# Designing a nanobody against RuvA

The starting design is a nanobody (VHH) that sets all three of its binding loops against RuvA, a Holliday junction branch migration subunit from Candidatus Kaiserbacteria. All structures and changes in binding here come from computation, not measurement.

Target sequence: MIRLLEGTIYSTESDALVVVVGGVGYQVFTPHAGSFAVGSNVVLHTHHAVRETALDLFGFATVTELLLFELLLKVPKIGPRSALQVMTQASPQLLIDAISRGDAGYLQKLSGIGKKTCENIMTQLHGKLPPELEMAAIQTGAGGLTPAQADAIDALIALGYVPDAARSAVQTLTTETDELTTNQIVTLALKQIQ

Starting nanobody: QVQLQESGGGLVQAGGSLRLSCAASGTTYNINTMGWYRQAPGKERELVAGINYYGSTNYADSVKSRFTISRDNAKNTVYLQMNSLKPEDTAVYYCAAKLWNQADKLYWGQGTQVTVSS

Predicted structure:
């Protein structure tokens, strides 16, 4: 099983890279393949998907993305190509955050992934993230938020505000973020939305 | 939506250096690529440098080896270090971003003037 490729990007396609390693070109399916620069070096963490007539290689620039892809494969009705599509529509940070919250509507609104797919993801994966993904979510957070800021965003969403509006309102509170309680942040953010 | 705010422009003598910064705010969860474009008077806007979420970079041939793009994902900020500046680098520099799930749409900053005197 191939778990890692290091090589030069020979070409990009809509959903795949061609990576040359020692004169051999590997087709590697990856989210946003077109965002990679042709001719650059890359290290990809790979998943080898076995099909009836094909051996497809899926590759990700980070271990976090590979783990997330393999978790998505555990969701009923999500195969490798569907998992790739999910990861093309939602960033790793958004997926981890949404799964941690158990919030299918949040994922749907921010990514455009179909409602049923988002619900299936939450049903299967909420509360089941491995520790290494939970650590990654905390460190990168929803844009580097403190626990009080994250709680305030959740409180605003619970009050009925759209997630983007809630996040924007909290993030514009630049001078008082580290020392405020969740309730104080919510109060100030509501003034911003008004 | 995403708002982009540039800073770091100004007047500099030929051979000098400037560092441009661009901070993104608003819906930043889904930023895939960020980059810099420039537009000189009477010319079309051209790509200067781009960087994807993972740090893969591309440069216009005219600035390769002199300019360095970098990105801080935690701060949603992109930087352009411009060294060995030439009068022909004089332009308005625009920050641009593409979102993760909107591959065809660029979001633009307001621009910052860079002027290189001879």

Residues are numbered sequentially along each chain, not by an antibody scheme.

In CDR1, the binder's Y29 lies against the target's Q93, L94, D97 and R167, hydrogen bonding to D97 and, through its backbone, to S91. Binder residues N30 and N32 hydrogen bond to the target's L110 backbone and H32, respectively. In CDR2, N52, Y54 and S56 meet the target around S35, F36 and E65. In CDR3, W100 sits between the target's H32 and the stretch from M87 to P92, while N101 reaches the target's Q89 and S111.

Each candidate is built on, and compared with, the best design so far, called the template.

## The CDR2 and CDR3 aromatics

What happens when CDR2 is mutated from Y to K at position 54?

Prediction: The candidate ranks far lower, and the template stays. The binder's Y54 rests against the target's F36, A61, T62 and E65 and hydrogen bonds to E65. Lysine could in principle pair with that glutamate, but the model finds no reliable placement for the mutant. A flexible, charged chain probably cannot replace the ring's broad contact.

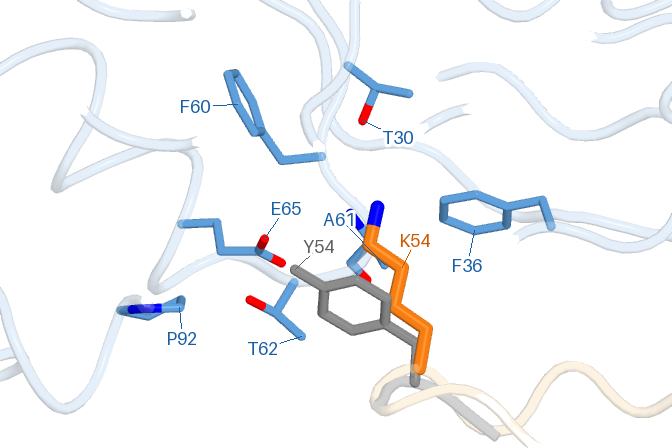
Y to K at position 54, laid onto the template's pose near the target's F36, A61 and E65, with the old side chain gray, the new one orange and target residues blue. These views use one predicted model apiece and draw its polar contacts as dashes; only those that persist from model to model count as bonds in the text.

How does F compare with W at position 100, in CDR3?

Prediction: The W to F mutation is predicted to weaken binding greatly and is dropped. The binder's W100 contacts the target's H32 and Q89 through P92, with hydrogen bonds to H32 and the backbone of M87, T88 and A90. Phenylalanine is smaller and lacks the indole NH, and either loss could explain why the binding mode becomes uncertain.

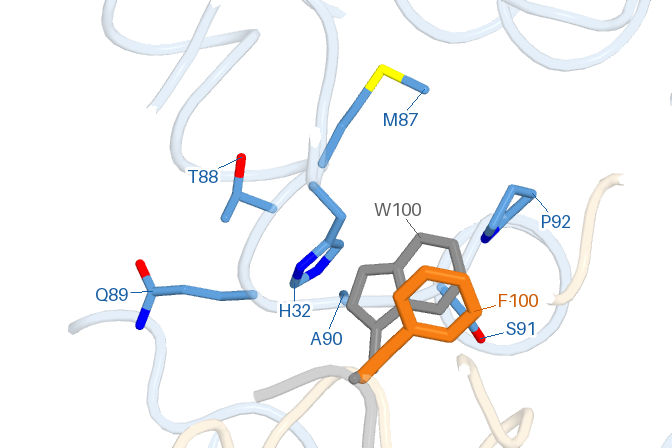
W to F at position 100, overlaid on the template's pose among the target's H32 and M87 through P92.

What about W to Y at position 100?

Prediction: This candidate is also far less likely to bind, by the model, so W stays. Tyrosine offers both a ring and a hydrogen bond donor, yet no dependable pose emerges. Its hydroxyl sits differently from the indole NH, suggesting that the target backbone around M87 and A90 calls for a particular shape and donor position.

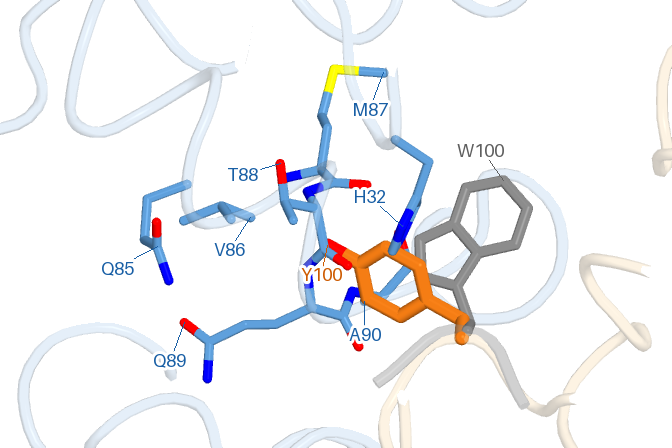
W to Y at position 100, overlaid on the template's pose beside the target's H32 and Q85 through A90.

Back in CDR2, what is the effect of Y to F at position 53?

Prediction: The mutation is predicted to destabilize the complex severely and is set aside. The binder's Y53 only grazes the target's Q93, but removing its hydroxyl leaves the model unsure where the nanobody sits. The contacts do not explain so large an effect.

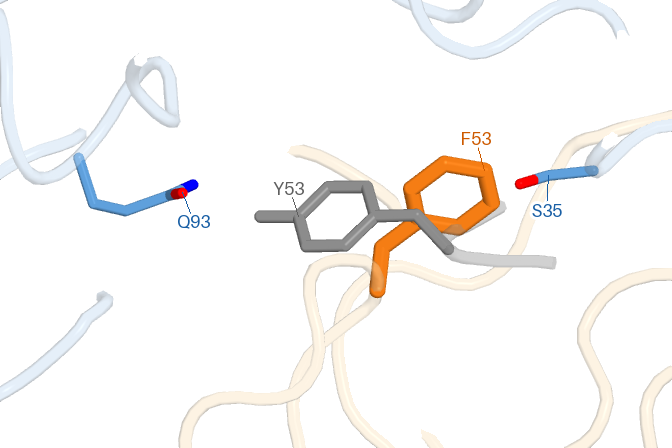
Y to F at position 53, with the target's S35 and Q93.

## The loops around the target's H32 and F36

Suppose all three loops change together: Y to M at position 29, N to V at position 52 and W to N at position 100. How does the candidate fare?

Prediction: It ranks far below the template, which is kept. Methionine lacks the hydroxyl suited to the target's D97, valine cannot make side-chain hydrogen bonds to the target's S35, and asparagine has much less surface to offer the target's H32 and P92. No convincing complex results, and the blame cannot be assigned to any one mutation.

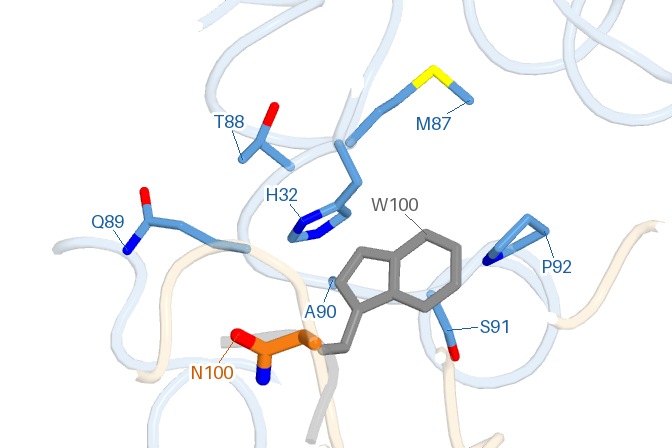
W to N at position 100, overlaid on the template's pose near the target's H32 and M87 through P92.

What follows from Y to D at position 54?

Prediction: Binding is predicted to weaken sharply, and Y remains. Aspartate would put a negative charge near the target's E65 and leave much of F36 and A61 uncovered, and the model cannot place this mutant with confidence. Since lysine fares badly too, the shared loss of tyrosine's ring and hydroxyl is a likelier explanation than charge sign alone.

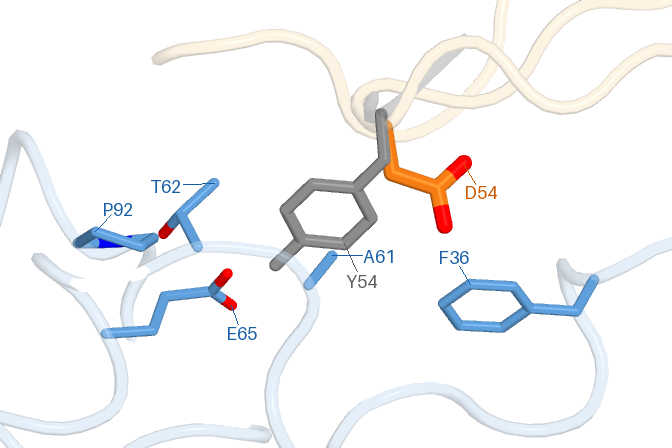
Y to D at position 54, overlaid on the template's pose by the target's F36, A61, T62 and E65.

How does the complex respond to N to R at position 52, in CDR2?

Prediction: The model rates this candidate far less likely to bind, and it is discarded. The binder's N52 nestles against the target's S35, hydrogen bonding to both its side chain and backbone. Arginine can donate hydrogen bonds but is probably too long for this close fit, and no clear pose remains.

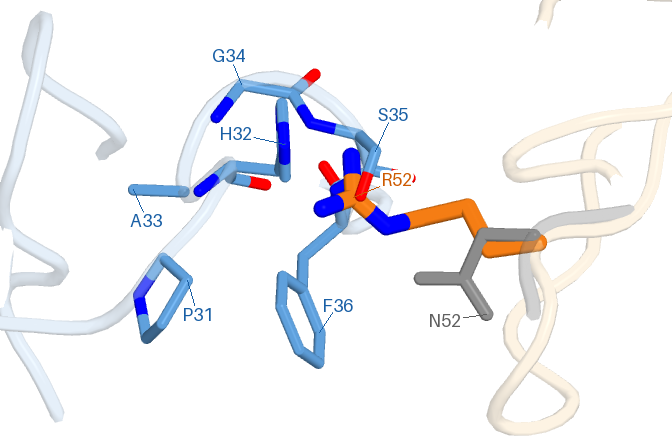
N to R at position 52, overlaid on the template's pose along the target's P31 through F36.

What if T to H at position 27 and N to K at position 32, both in CDR1, accompany W to L at position 100?

Prediction: The combination ranks much lower and is not carried forward. The binder's T27 has no lasting target contact, whereas its N32 and W100 both touch and hydrogen bond to the target's H32. The mutant has no trustworthy pose. Losing tryptophan could be enough, given the earlier substitutions, but the three effects are not separated.

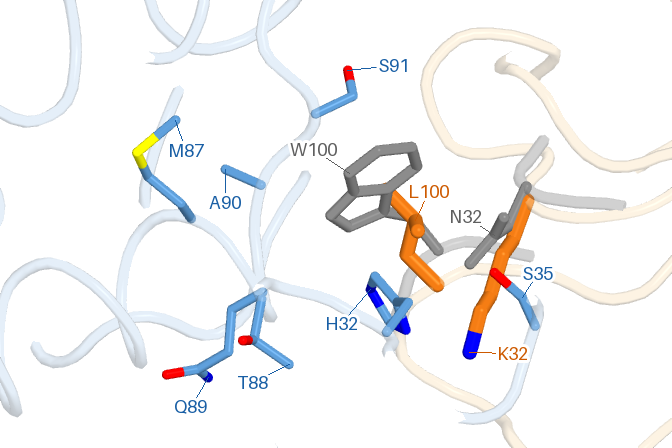
W to L at position 100 and N to K at position 32, overlaid on the template's pose around the target's H32, S35 and M87 through S91.

And N to I at position 32, on its own?

Prediction: This mutation is predicted to strengthen binding greatly, and the candidate becomes the template. The binder's I32 still leans on the target's H32 but gives up asparagine's hydrogen bond. The pose shifts: the binder's N30 gains contact with the target's S91, while N30 and N101 lose their hydrogen bonds to the target backbone at L110 and S111, respectively. A branched nonpolar side chain may suit the histidine ring better than an amide, though the repositioning could also contribute.

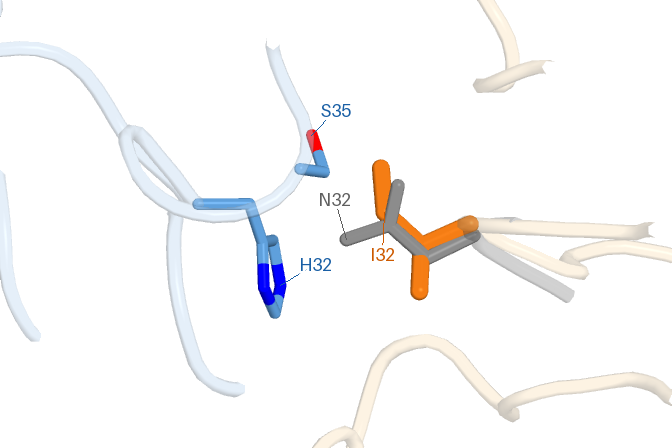
N to I at position 32 beside the target's H32 and S35, with the old binder laid onto the new pose.

What comes of combining N to T at position 52 and S to D at position 56 in CDR2 with L to I at position 99 in CDR3?

Prediction: A large destabilization of the complex is predicted, so the I32 template stands. In that template, the binder's N52 holds the target's S35, and its S56 touches the target's F36 while hydrogen bonding to S40 and the A37 backbone. Its L99 makes no consistent contact. Aspartate lacks serine's hydroxyl donor and threonine lacks asparagine's amide, but the loss of a well-defined pose cannot be traced to either from this candidate.

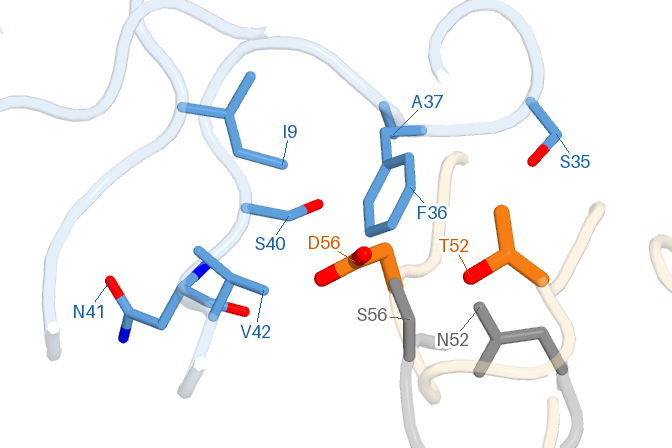
S to D at position 56 and N to T at position 52, near the target's S35, F36, A37 and S40.

## CDR1 and the neighboring loops

In CDR1, what does Y to I at position 29 do?

Prediction: The candidate ranks higher and takes over as the template. In the pose adopted with I32, the binder's Y29 no longer contacts the target steadily. Isoleucine just brushes the target's L110, and the pose moves again. A compact hydrophobic group may fit better here than an unengaged ring, although so faint a contact hardly explains the gain.

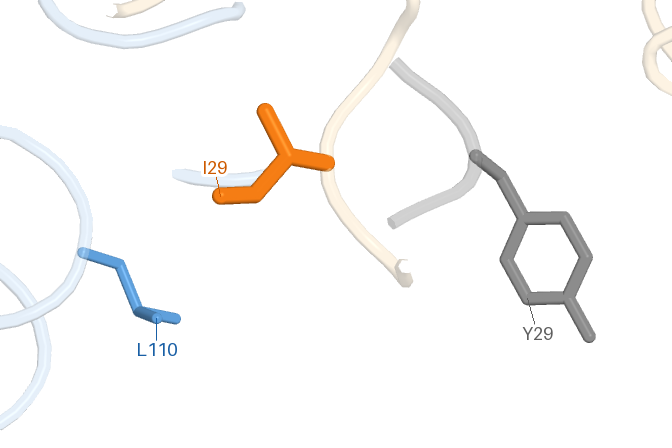
Y to I at position 29 near the target's L110, with the old binder laid onto the new pose.

Next door, how does T to A at position 28 fare?

Prediction: It is predicted to weaken binding, so the template keeps T28. Neither residue touches the target consistently, but the pose shifts. The binder's I29 gains a backbone hydrogen bond to the target's S91 and contact with L94. The binder's N30 trades its contact with S91 for a hydrogen bond to the target's L110 backbone. These changes do not account for the decline, and they show that added contacts need not raise a design's rank.

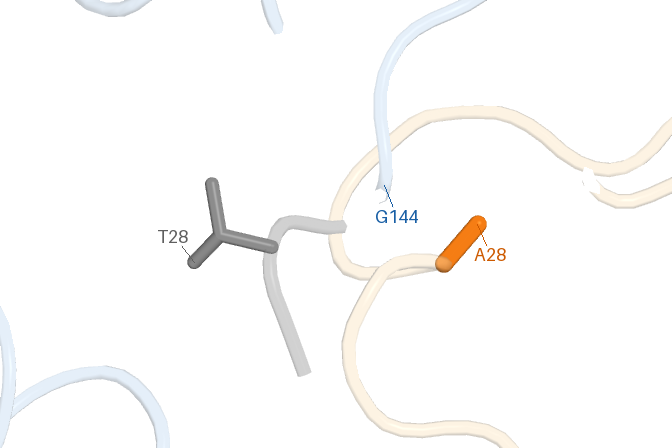
T to A at position 28, with the target's G144 drawn and the old binder laid onto the new pose.

What is the result of W to M at position 100 on this template?

Prediction: The candidate is much less likely to bind, by the model, and W is retained. The binder's W100 now touches the target's H32, A90, S91 and P92 and hydrogen bonds to H32 and the M87 and A90 backbone. Methionine is hydrophobic but has neither a flat ring nor a side-chain donor, and its complex is poorly defined. Together with F and Y, it points to a need for the indole itself.

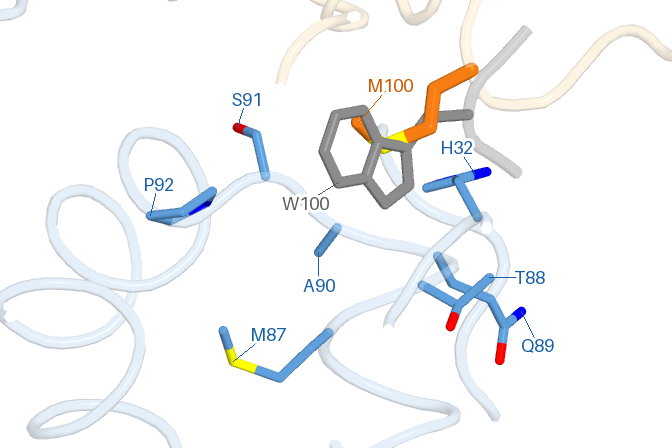
W to M at position 100, among the target's H32 and M87 through P92.

How does N to T at position 52 behave by itself?

Prediction: It ranks far lower, leaving the template unchanged. Threonine is polar, but shorter and branched near the backbone, so it probably cannot reproduce asparagine's hydrogen bonds to the target's S35. The model settles on no pose. With arginine also disfavored, the amide's geometry seems to matter more than polarity alone. This mutation could also have been enough to sink the earlier combination containing it.

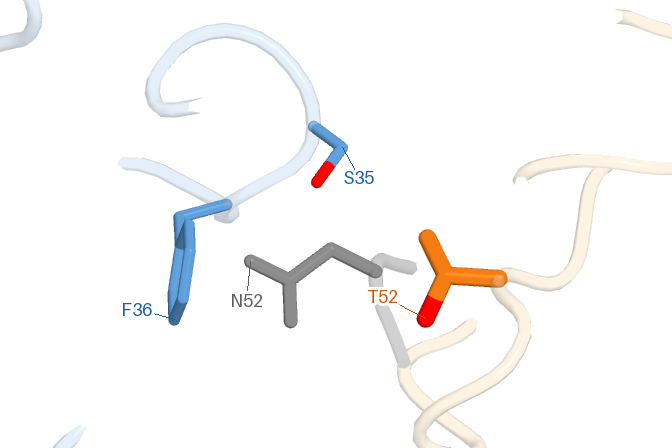
N to T at position 52, next to the target's S35 and F36.

What happens when CDR1 takes G to T at position 26, T to A at position 28 and N to G at position 30?

Prediction: The set is predicted to stabilize the complex, and all three mutations enter the template. The binder's position 26 still has no steady contact, while A28 lightly touches the target's S91, L94, Y106 and L110. The binder's G30 gives up N30's hydrogen bonds to the target's S91 and Q93, and I29 gains a backbone hydrogen bond to S91. Removing one glycine and adding another may let the loop settle differently. No single mutation earns the credit, and because A28 alone ranks lower, its effect appears to depend on its neighbors.

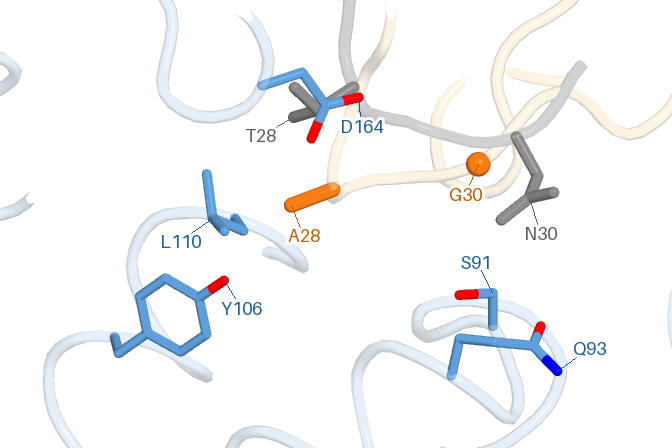
T to A at position 28 and N to G at position 30, near the target's S91, Q93, Y106 and L110.

What about I to Q at position 29?

Prediction: The model makes this candidate less likely to bind, so I29 stays. Both residues lie against the target's L110 and hydrogen bond through their backbone to S91. The binder's W100 even regains a hydrogen bond to the target's T88 backbone. The contacts alone do not explain the drop, but a polar amide may be a poorer neighbor for leucine than isoleucine is.

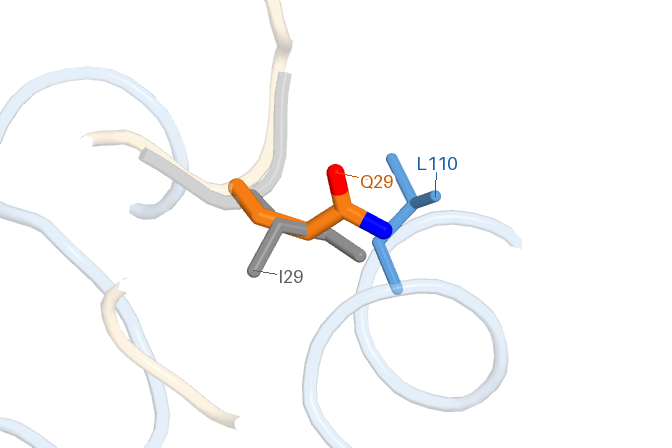
I to Q at position 29, beside the target's L110.

## The resulting interface

The best design overall carries G to T at position 26, T to A at position 28, Y to I at position 29, N to G at position 30 and N to I at position 32, all in CDR1. It ranks far above the starting design, and its interface is modelled with confidence.

Final nanobody: QVQLQESGGGLVQAGGSLRLSCAASTTAIGIITMGWYRQAPGKERELVAGINYYGSTNYADSVKSRFTISRDNAKNTVYLQMNSLKPEDTAVYYCAAKLWNQADKLYWGQGTQVTVSS

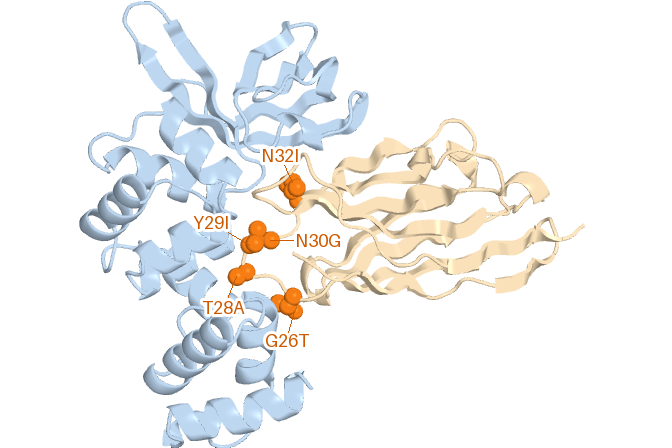
The whole final complex, with the target pale blue, the binder pale orange and side chains that differ from the start shown as orange spheres.

## What this target wants from a binder

The predictions favor keeping three binder anchors. W100 supplies a large ring with a hydrogen bond donor between the target's H32 and the backbone around M87 and A90. Y54 covers the target's F36 and A61 and hydrogen bonds to E65. N52 fits a short amide against the target's S35. The binder's S56 and N101 add polar contacts, near the target's A37 and S40 and its L110 and S111 respectively, though neither is tested alone.

In CDR1, the predictions favor branched hydrophobic side chains: I32 against the target's H32 and I29 against its L110. T26, A28 and G30 are supported only as a set.

They disfavor F, Y or M at binder position 100, either charge at 54, R or T at 52, Q at 29 and A at 28 without the accompanying loop mutations. They also favor keeping the hydroxyl of the binder's Y53, despite how little that residue touches the target.